Antibody Fv Against an HTH cro/C1-Type Domain: Predict Each Substitution

The target is the HTH cro/C1-type domain-containing protein from Vagococcus; the sequence shown may be one domain of it. Every structure, contact and binding effect described here is computed, and none is measured. Residues are numbered sequentially along each chain.

Target sequence: MNTAMQKINLKEFADSKNVTVRQITEGTGISESIVNSMYNTGEFDGNDIKINDILEIMDFLGIEKVSSLVPRIK

Starting heavy-chain and light-chain sequences: VH: EVQLQQSGAELVRPGASVKLSCTASGFTIRGNRIHWVKQRPEQGLEWIGRIGALFGLTRYAPKFQDKATITADTSSNTAYLQLSSLTSEDTAVYYCTRQKPGRDFYLDYWGQGTTLTVSS VL: DIQMTQTTSSLSASLGDRVTISCRASQDISGSLNWYQQKPDGTVKLLIYYASTLQSGVPSRFSGSGSGTDYSLTISNLEQEDIATYFCQQSHDVRYTFGGGTKVEIK

Predicted complex (target, then binder):
Amino acid sequence: MNTAMQKINLKEFADSKNVTVRQITEGTGISESIVNSMYNTGEFDGNDIKINDILEIMDFLGIEKVSSLVPRIK
Amino acid sequence: EVQLQQSGAELVRPGASVKLSCTASGFTIRGNRIHWVKQRPEQGLEWIGRIGALFGLTRYAPKFQDKATITADTSSNTAYLQLSSLTSEDTAVYYCTRQKPGRDFYLDYWGQGTTLTVSS
Amino acid sequence: DIQMTQTTSSLSASLGDRVTISCRASQDISGSLNWYQQKPDGTVKLLIYYASTLQSGVPSRFSGSGSGTDYSLTISNLEQEDIATYFCQQSHDVRYTFGGGTKVEIK
């Protein structure tokens, strides 16, 4: 199994909506350590994140297009 | 004005299924979360689950995972609670309630409740 | 799941009394605690969110406090319209849970 780091624009969306890492965890159920890593690095490990986790972030932040959050995914 | 209008009272037989509705006015359910809450006669509130209406994402309390199905239809601005294999334990008032998107971790508007009676 | 406990199921008090309703969580919920009022006709409304913030339109005689696992709702000057059942609810976890409720009656 290959680990693949993917770009994620979490920081820019969270900052623009004035939402903290902890609030993302509370709103999505994704662990704070994973959210914090994505926020600070702008990347996620595909082995750590399920597609429903990405959809939960999008739902919580009101992001309608997955490519806005995860540019590699169309 | 924000309102959640719930469907009318239901009288159903054991073993049947029922689908309760919750129609929003004054806001669109798209992008909001709609929660369902159960209250048996003279008892407290039980959280059943919720749906995020943008992508249809659901969460359920463990007790209700095999009992309840929550859906939403954004074109009719309506959320639904389906309850299956009804028993007398399902006799209750069912509320729908709204959670606004983002960091609002509270239920700010409640429907009027729908009474479900399961009787043989 | 996080259990919410309201050990007092009902209480009676006189008009003008200060009434305090307690709520305890089975784990630290970091202030993610809301209070709801259910009137006798079944109408439910949000009173307080994040332990201590009053919802718009809620009278200032209502206040909330607490942290960690222990929270309370206080009515500083009980009025006739405050006859209701009060529920705490945690939003720390994605799966919400309610306390059992505390019914307030006027003597």

In its modelled pose, the starting design leans mostly on its heavy chain. Arg30 and Arg33 in CDR-H1 and Arg50 and Arg59 in CDR-H2 face acidic target residues: Glu64, Glu56 and Asp59. Heavy-chain Phe55 and Leu57 cover the target's Leu55 and its neighbors, while CDR-H3 runs along Phe60 and Gln23, with Phe105 resting there. The light chain adds Val94 against Thr28. This design is the first reference; a trial's substitutions are carried forward only when they replace it.

Trial 1. Heavy-chain Arg50, in CDR-H2, forms a salt bridge with target Glu56. What happens with R50W? Prediction: The substitution is strongly disfavored by the calculation, and the reference stays. Trp50 only grazes Glu56 and Asp59, although Leu57 gains packing on Asp59. Probably the neutral tryptophan cannot replace arginine's charge pairing with Glu56.

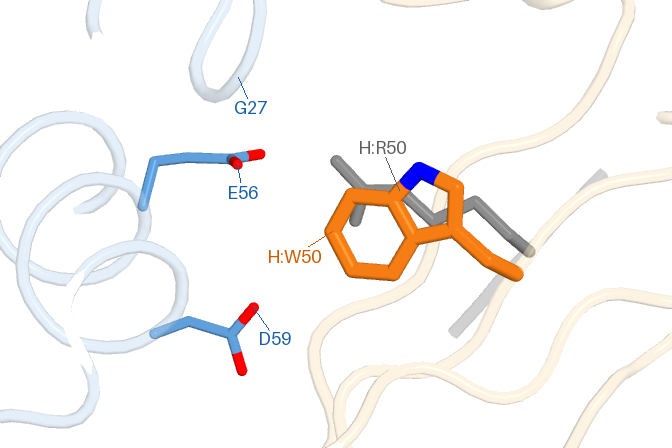
Heavy-chain R50W in close-up, with the old side chain gray, the new one orange, and target residues Gly27, Glu56 and Asp59 blue. Dashes in these pictures mark polar contacts in a single prediction; only those that persist from model to model count as bonds in the text.

Trial 2. Heavy-chain Arg59 (CDR-H2) bridges to Glu56 and hydrogen-bonds the backbone of Thr28; Gly102 (CDR-H3) pairs backbone to backbone with Phe60. How does R59G + G102S fare? Prediction: The calculation disfavors the pair, so the reference is unchanged. Gly59 makes no lasting contact. Ser102 keeps the backbone pairing and adds a side-chain hydrogen bond to Phe60's backbone. Losing the charged side chain at 59 is a likely cause, but the pair does not isolate it.

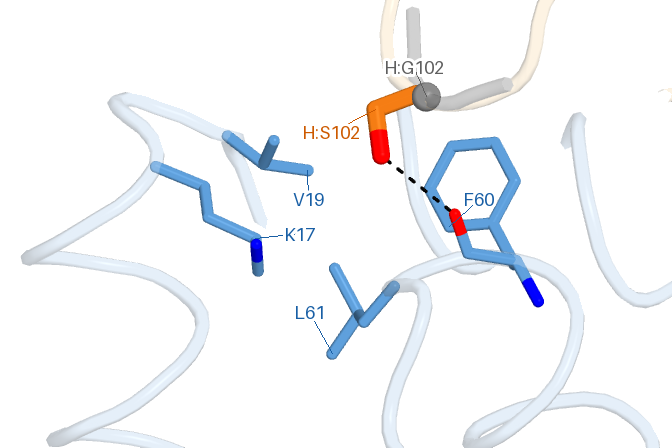
Heavy-chain G102S near target residues Lys17, Val19, Phe60 and Leu61.

Trial 3. In CDR-H2, heavy-chain Phe55 packs against target Leu55, Met58 and Asp59, and Leu57 against Leu55 and Glu56. Does F55N + L57F help? Prediction: It is strongly disfavored, and the reference holds. The model cannot place this variant reliably, so its new contacts cannot be read. Polar asparagine may suit the greasy patch around Leu55 and Met58 poorly, though the two changes are not separated.

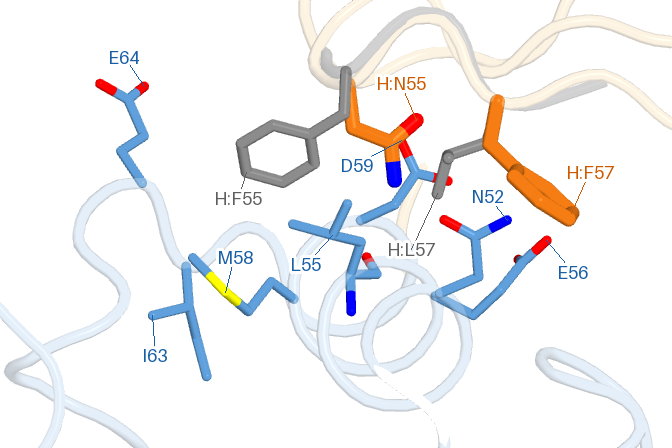
Heavy-chain F55N and L57F, laid onto the earlier design's pose, near target residues Leu55, Met58 and Asp59.

Trial 4. Heavy-chain Gly102 offers only its backbone pairing with Phe60, and light-chain Ser30, in CDR-L1, just grazes Arg22. What does heavy-chain G102R + light-chain S30R do? Prediction: The calculation favors this pair, which becomes the new reference. Heavy-chain Arg102 packs on Phe60 and Leu61 and hydrogen-bonds Leu61's backbone, despite nearby Lys17. Light-chain Arg30 gains a salt bridge with Glu32 while lying against like-charged Arg22. The new opposite-charge pairing may help, but neither substitution can claim the gain alone.

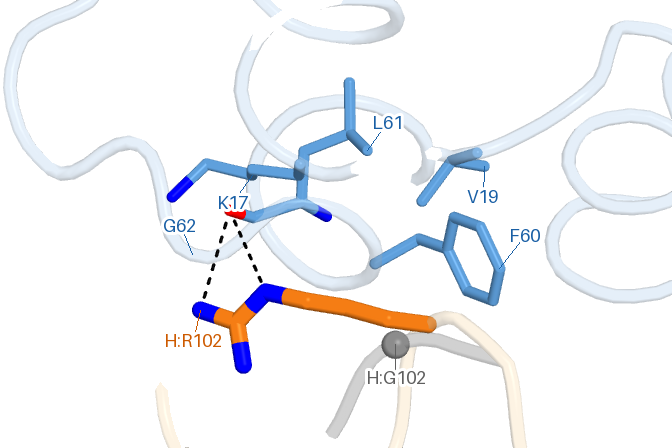
Heavy-chain G102R near target residues Lys17, Phe60, Leu61 and Gly62.

Trial 5. Heavy-chain Arg59 still holds Glu56 and the backbone of Thr28. Can tyrosine take over, as R59Y? Prediction: No; the calculation strongly disfavors it, and the reference remains. Tyr59 keeps the hydrogen bond to Thr28's backbone and packs on Glu56, but the salt bridge is gone. So is light-chain His92's hydrogen bond to Glu26. The missing positive charge is the likeliest reason.

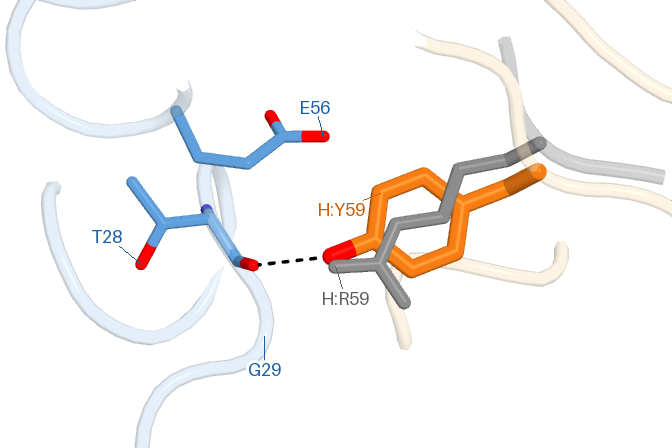
Heavy-chain R59Y near target residues Thr28, Gly29 and Glu56.

Trial 6. Heavy-chain Phe55 packs on Met58 and Asp59; light-chain Val94, in CDR-L3, packs on Thr28 and Gly29. What follows from heavy-chain F55S + light-chain V94N? Prediction: Strongly disfavored again, with no change of reference. Ser55 hydrogen-bonds Asp59 through both backbone and side chain, yet its packing disappears, as does Arg33's salt bridge with Asp59. Asn94 makes only slight contact. Serine is probably too small and polar to replace phenylalanine's cover, though Asn94 may contribute.

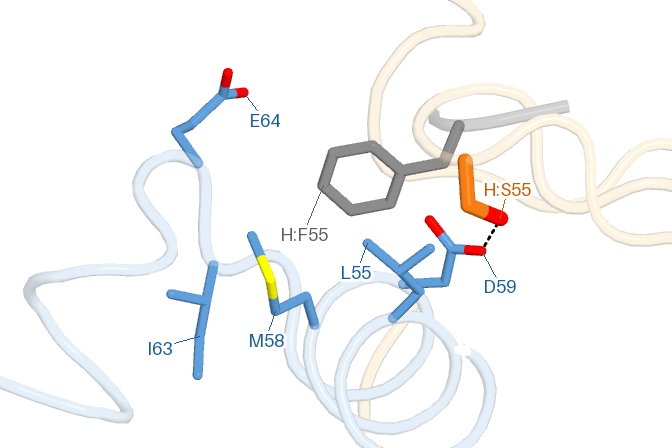
Heavy-chain F55S near target residues Leu55, Met58, Asp59, Ile63 and Glu64.

Trial 7. Heavy-chain Ala53 (CDR-H2) lightly touches Asp59, while Arg102 packs on Phe60 and Leu61 and hydrogen-bonds Leu61's backbone. Does A53V + R102K matter? Prediction: The calculation neither favors nor disfavors it, and the reference stays. Val53 touches Asp59 as lightly as before. Lys102 keeps only its closeness to like-charged Lys17. Arginine's extra contacts at 102 therefore may count for little, unless Val53 offsets their loss.

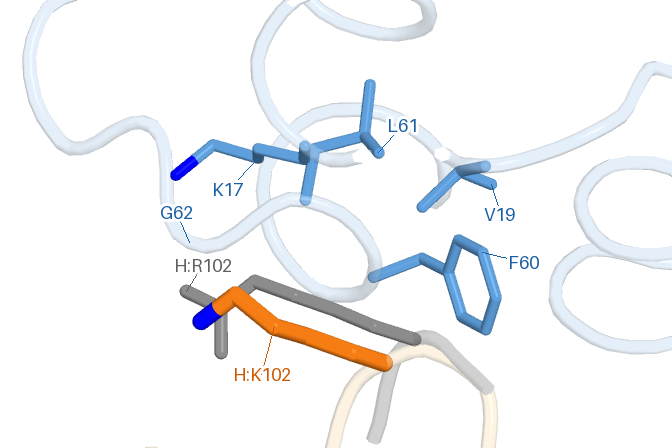
Heavy-chain R102K near target residues Lys17, Val19, Phe60, Leu61 and Gly62.

Trial 8. Heavy-chain Phe105, in CDR-H3, packs on Gln23, Glu26, Gly27 and Phe60. Is the smaller side chain of F105L enough? Prediction: It is favored by the calculation and joins the reference. Leu105 still packs on Gln23, Glu26 and Phe60, giving up only Gly27. A compact, flexible hydrophobic side chain perhaps fits this mixed surface better than a bulky ring.

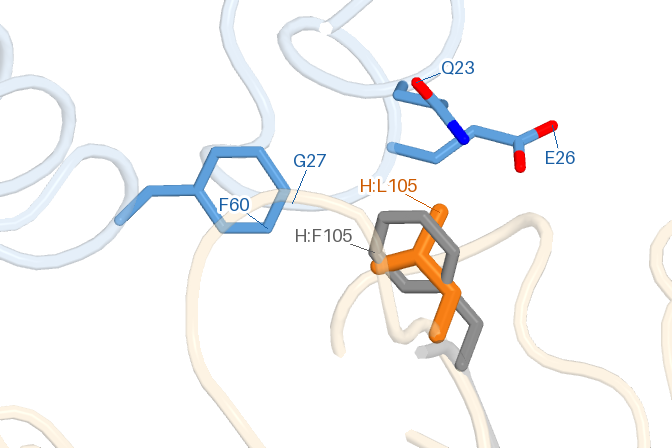
Heavy-chain F105L near target residues Gln23, Glu26, Gly27 and Phe60.

Trial 9. Heavy-chain Arg102 packs on Lys17 and Leu61, pairs its backbone with Phe60 and hydrogen-bonds Leu61's backbone; light-chain Ser32 (CDR-L1) hydrogen-bonds Glu26. What about heavy-chain R102Y + light-chain S32F? Prediction: The calculation strongly disfavors the pair, leaving the reference alone. Tyr102 keeps the packing and the backbone pairing but loses the bond to Leu61. Phe32 packs on Arg22 and Glu26 without hydrogen-bonding. Trading a polar side chain for a greasy one beside charged residues may hurt, but the two effects are not separated.

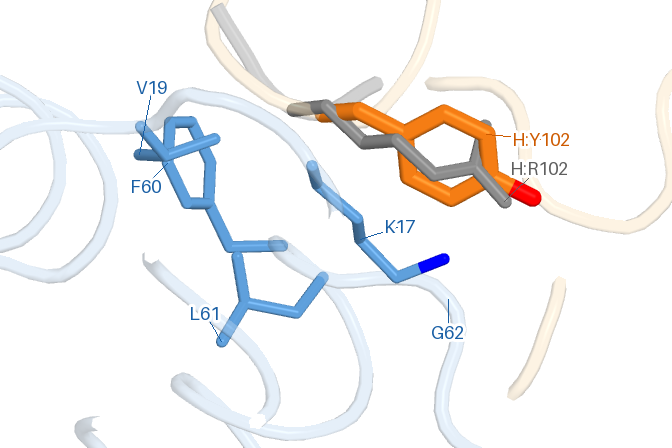
Heavy-chain R102Y near target residues Lys17, Val19, Phe60, Leu61 and Gly62.

Trial 10. Heavy-chain Leu54 (CDR-H2) packs on Gly62 and Glu64; Arg103 (CDR-H3) packs on Asn18, Val19 and Gln23, with a backbone hydrogen bond to Gln23. Is L54R + R103G an improvement? Prediction: Yes, the calculation favors it, and the pair enters the reference. Arg54 forms a salt bridge with Glu64 and hydrogen-bonds the backbones of Ile63 and Glu64. Gly103 now pairs backbone to backbone with Phe60, and Pro101 does so with Gly62. Arginine's charge suits Glu64, but the gain could equally come from position 103.

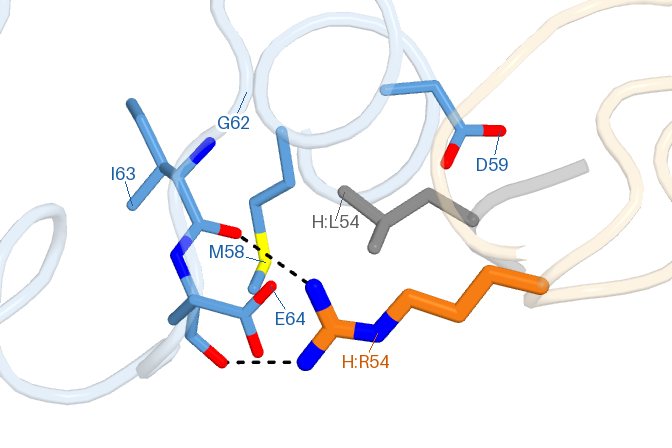
Heavy-chain L54R near target residues Met58, Asp59, Gly62, Ile63 and Glu64.

Trial 11. Light-chain Tyr50, in CDR-L2, barely reaches Gln23. Does Y50D change much? Prediction: It is disfavored, and the reference stands. Asp50 makes no steady contact, and heavy-chain Arg54 loses its packing on Glu64 and its backbone hydrogen bonds there. So slight a contact at Tyr50 does not readily explain the result.

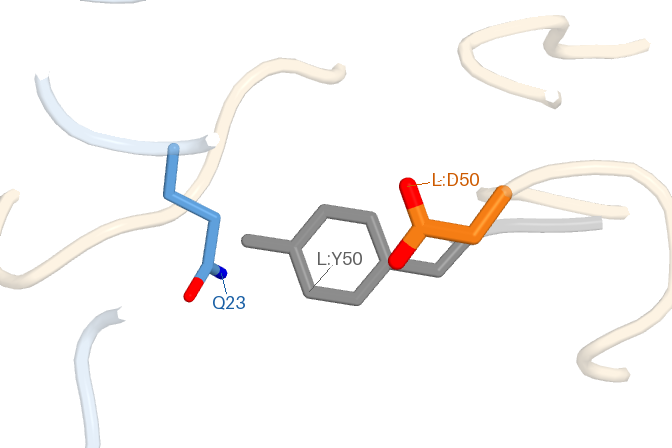
Light-chain Y50D near target residue Gln23.

Trial 12. Light-chain Ser91, in CDR-L3, lies at the edge of Glu26's reach. What does S91T do? Prediction: Essentially nothing, by the calculation, so the reference is kept. Thr91 touches Glu26 just as lightly; one small polar side chain has probably stood in for another.

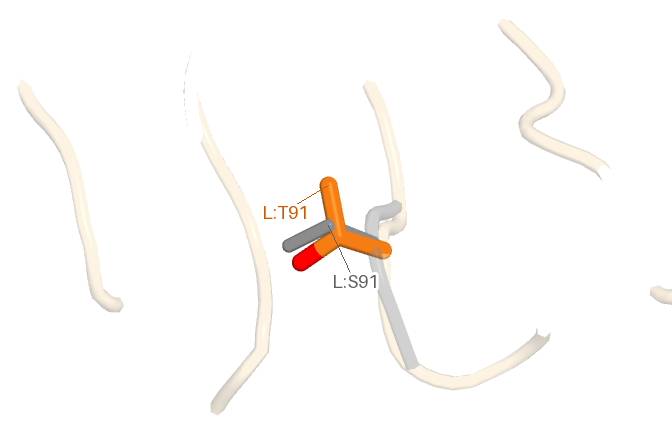
Light-chain S91T, with no target residue close enough to be drawn.

Trial 13. Heavy-chain Leu57 packs on Asn52, Leu55 and Glu56, and light-chain Tyr50 brushes Gln23. How does heavy-chain L57V + light-chain Y50F score? Prediction: Disfavored by the calculation; the reference does not move. Val57 loses Asn52, Phe50 packs on Arg22, and Arg54 drops its hydrogen bonds to the backbones of Ile63 and Glu64. Shorter valine may cover less surface, but Phe50 may share the blame.

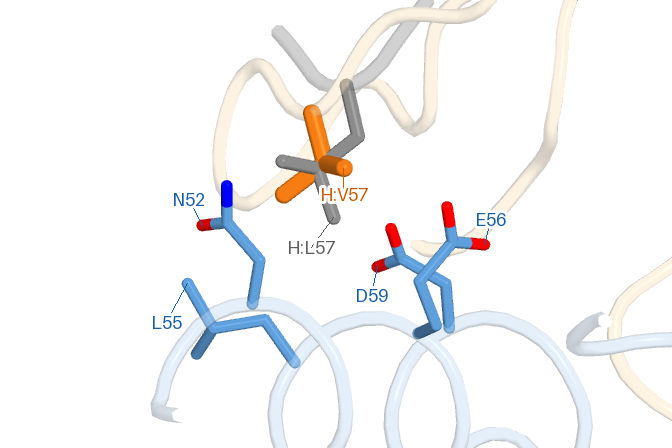
Heavy-chain L57V near target residues Asn52, Leu55, Glu56 and Asp59.

Trial 14. Heavy-chain Pro101 (CDR-H3) pairs backbone to backbone with Gly62; light-chain Tyr50 still only brushes Gln23. What becomes of heavy-chain P101I + light-chain Y50G? Prediction: The pair is disfavored, and the reference persists. Neither new residue holds a steady contact, while Arg54 shifts toward Asp59 and Gly62. The lost backbone pairing is a plausible cause, not an isolated one.

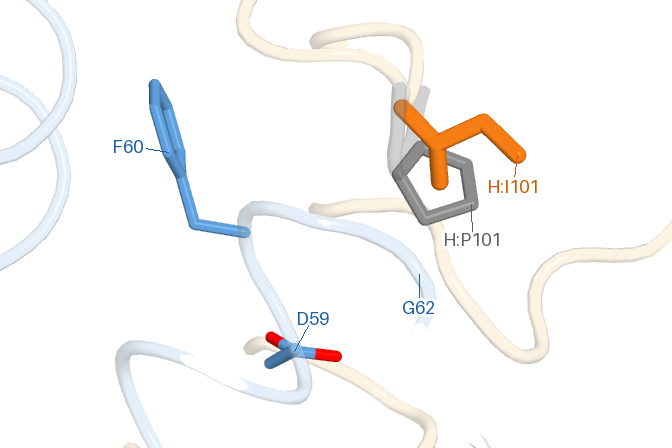
Heavy-chain P101I near target residues Asp59, Phe60 and Gly62.

Trial 15. Heavy-chain Arg54 bridges to Glu64 and hydrogen-bonds the backbones of Ile63 and Glu64. Does R54Q sacrifice much? Prediction: The calculation shows no clear preference, and the reference keeps Arg54. Gln54 only skims Asp59, Ile63 and Glu64. Arginine's visible contacts thus seem to add little, perhaps because this charge pairing is exposed to water.

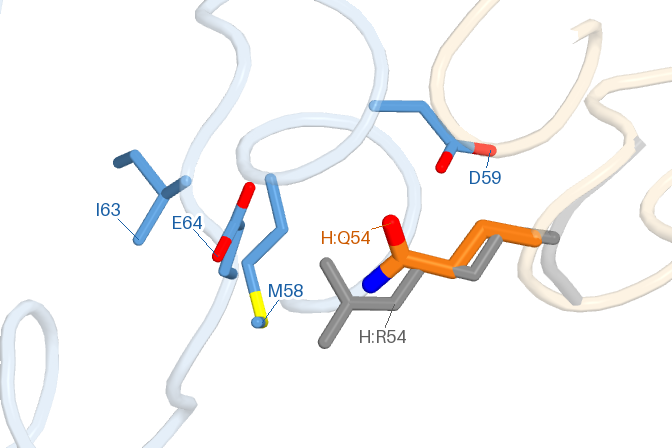
Heavy-chain R54Q near target residues Met58, Asp59, Ile63 and Glu64.

Trial 16. Heavy-chain Phe55 packs on Leu55, Met58 and Asp59, and light-chain Ser32 hydrogen-bonds Arg22 and Glu26. Can heavy-chain F55I + light-chain S32N hold on? Prediction: It is strongly disfavored, and the reference is unchanged. Ile55 reaches only Leu55, and Asn32 keeps Glu26 but loses Arg22. Isoleucine, lacking the broad aromatic ring, probably covers too little, though Asn32 may add to the loss.

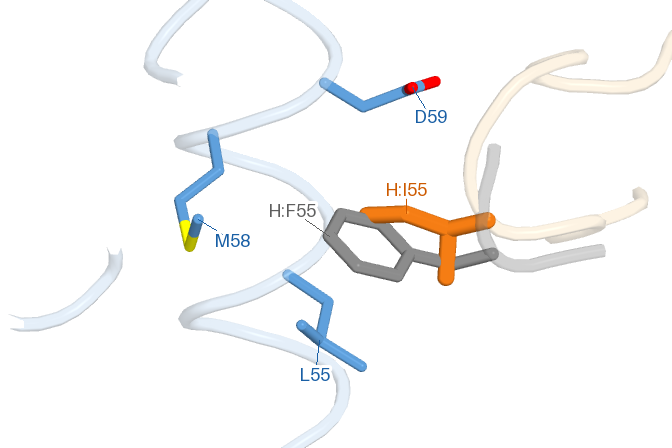
Heavy-chain F55I near target residues Leu55, Met58 and Asp59.

The overall best is therefore the reference set in Trial 10: heavy-chain L54R + G102R + R103G + F105L with light-chain S30R. The calculation strongly favors it over the starting design.

Final heavy-chain and light-chain sequences: VH: EVQLQQSGAELVRPGASVKLSCTASGFTIRGNRIHWVKQRPEQGLEWIGRIGARFGLTRYAPKFQDKATITADTSSNTAYLQLSSLTSEDTAVYYCTRQKPRGDLYLDYWGQGTTLTVSS VL: DIQMTQTTSSLSASLGDRVTISCRASQDIRGSLNWYQQKPDGTVKLLIYYASTLQSGVPSRFSGSGSGTDYSLTISNLEQEDIATYFCQQSHDVRYTFGGGTKVEIK

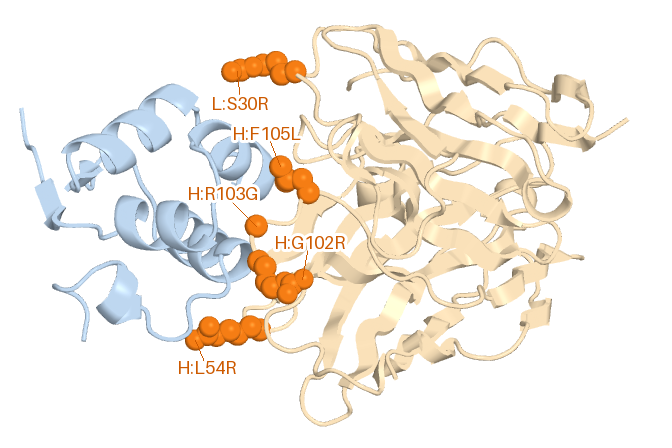
The whole final complex, target pale blue and binder pale orange, with side chains that differ from the start as orange spheres.

What this target wants from a binder

The predictions favor positive charge facing Glu56. Heavy-chain Arg50 and Arg59 each fail badly when replaced alone by a neutral aromatic, so those swaps are best avoided. Arg30 and Arg33 make similar acidic contacts but are never tested.

Heavy-chain position 55 appears to need a broad aromatic side chain over Leu55, Met58 and Asp59: asparagine, serine and isoleucine all fare far worse, though always with a partner change. Leucine at 57 looks worth keeping, on similarly paired evidence. At 105, leucine alone improves on phenylalanine, so larger is not always better.

Some positions are more forgiving. Heavy-chain 54 accepts arginine or glutamine, and 102 seems to accept arginine or lysine. Glycine at 103 arrives in a favored pair, and Pro101's backbone contact may merit protection.

On the light chain, Arg30 can meet Glu32, though its benefit is not isolated. Tyr50 is best left alone, since aspartate by itself is disfavored for reasons the contacts leave unclear. Ser32 may be valuable for its polar contacts, while position 91 tolerates threonine.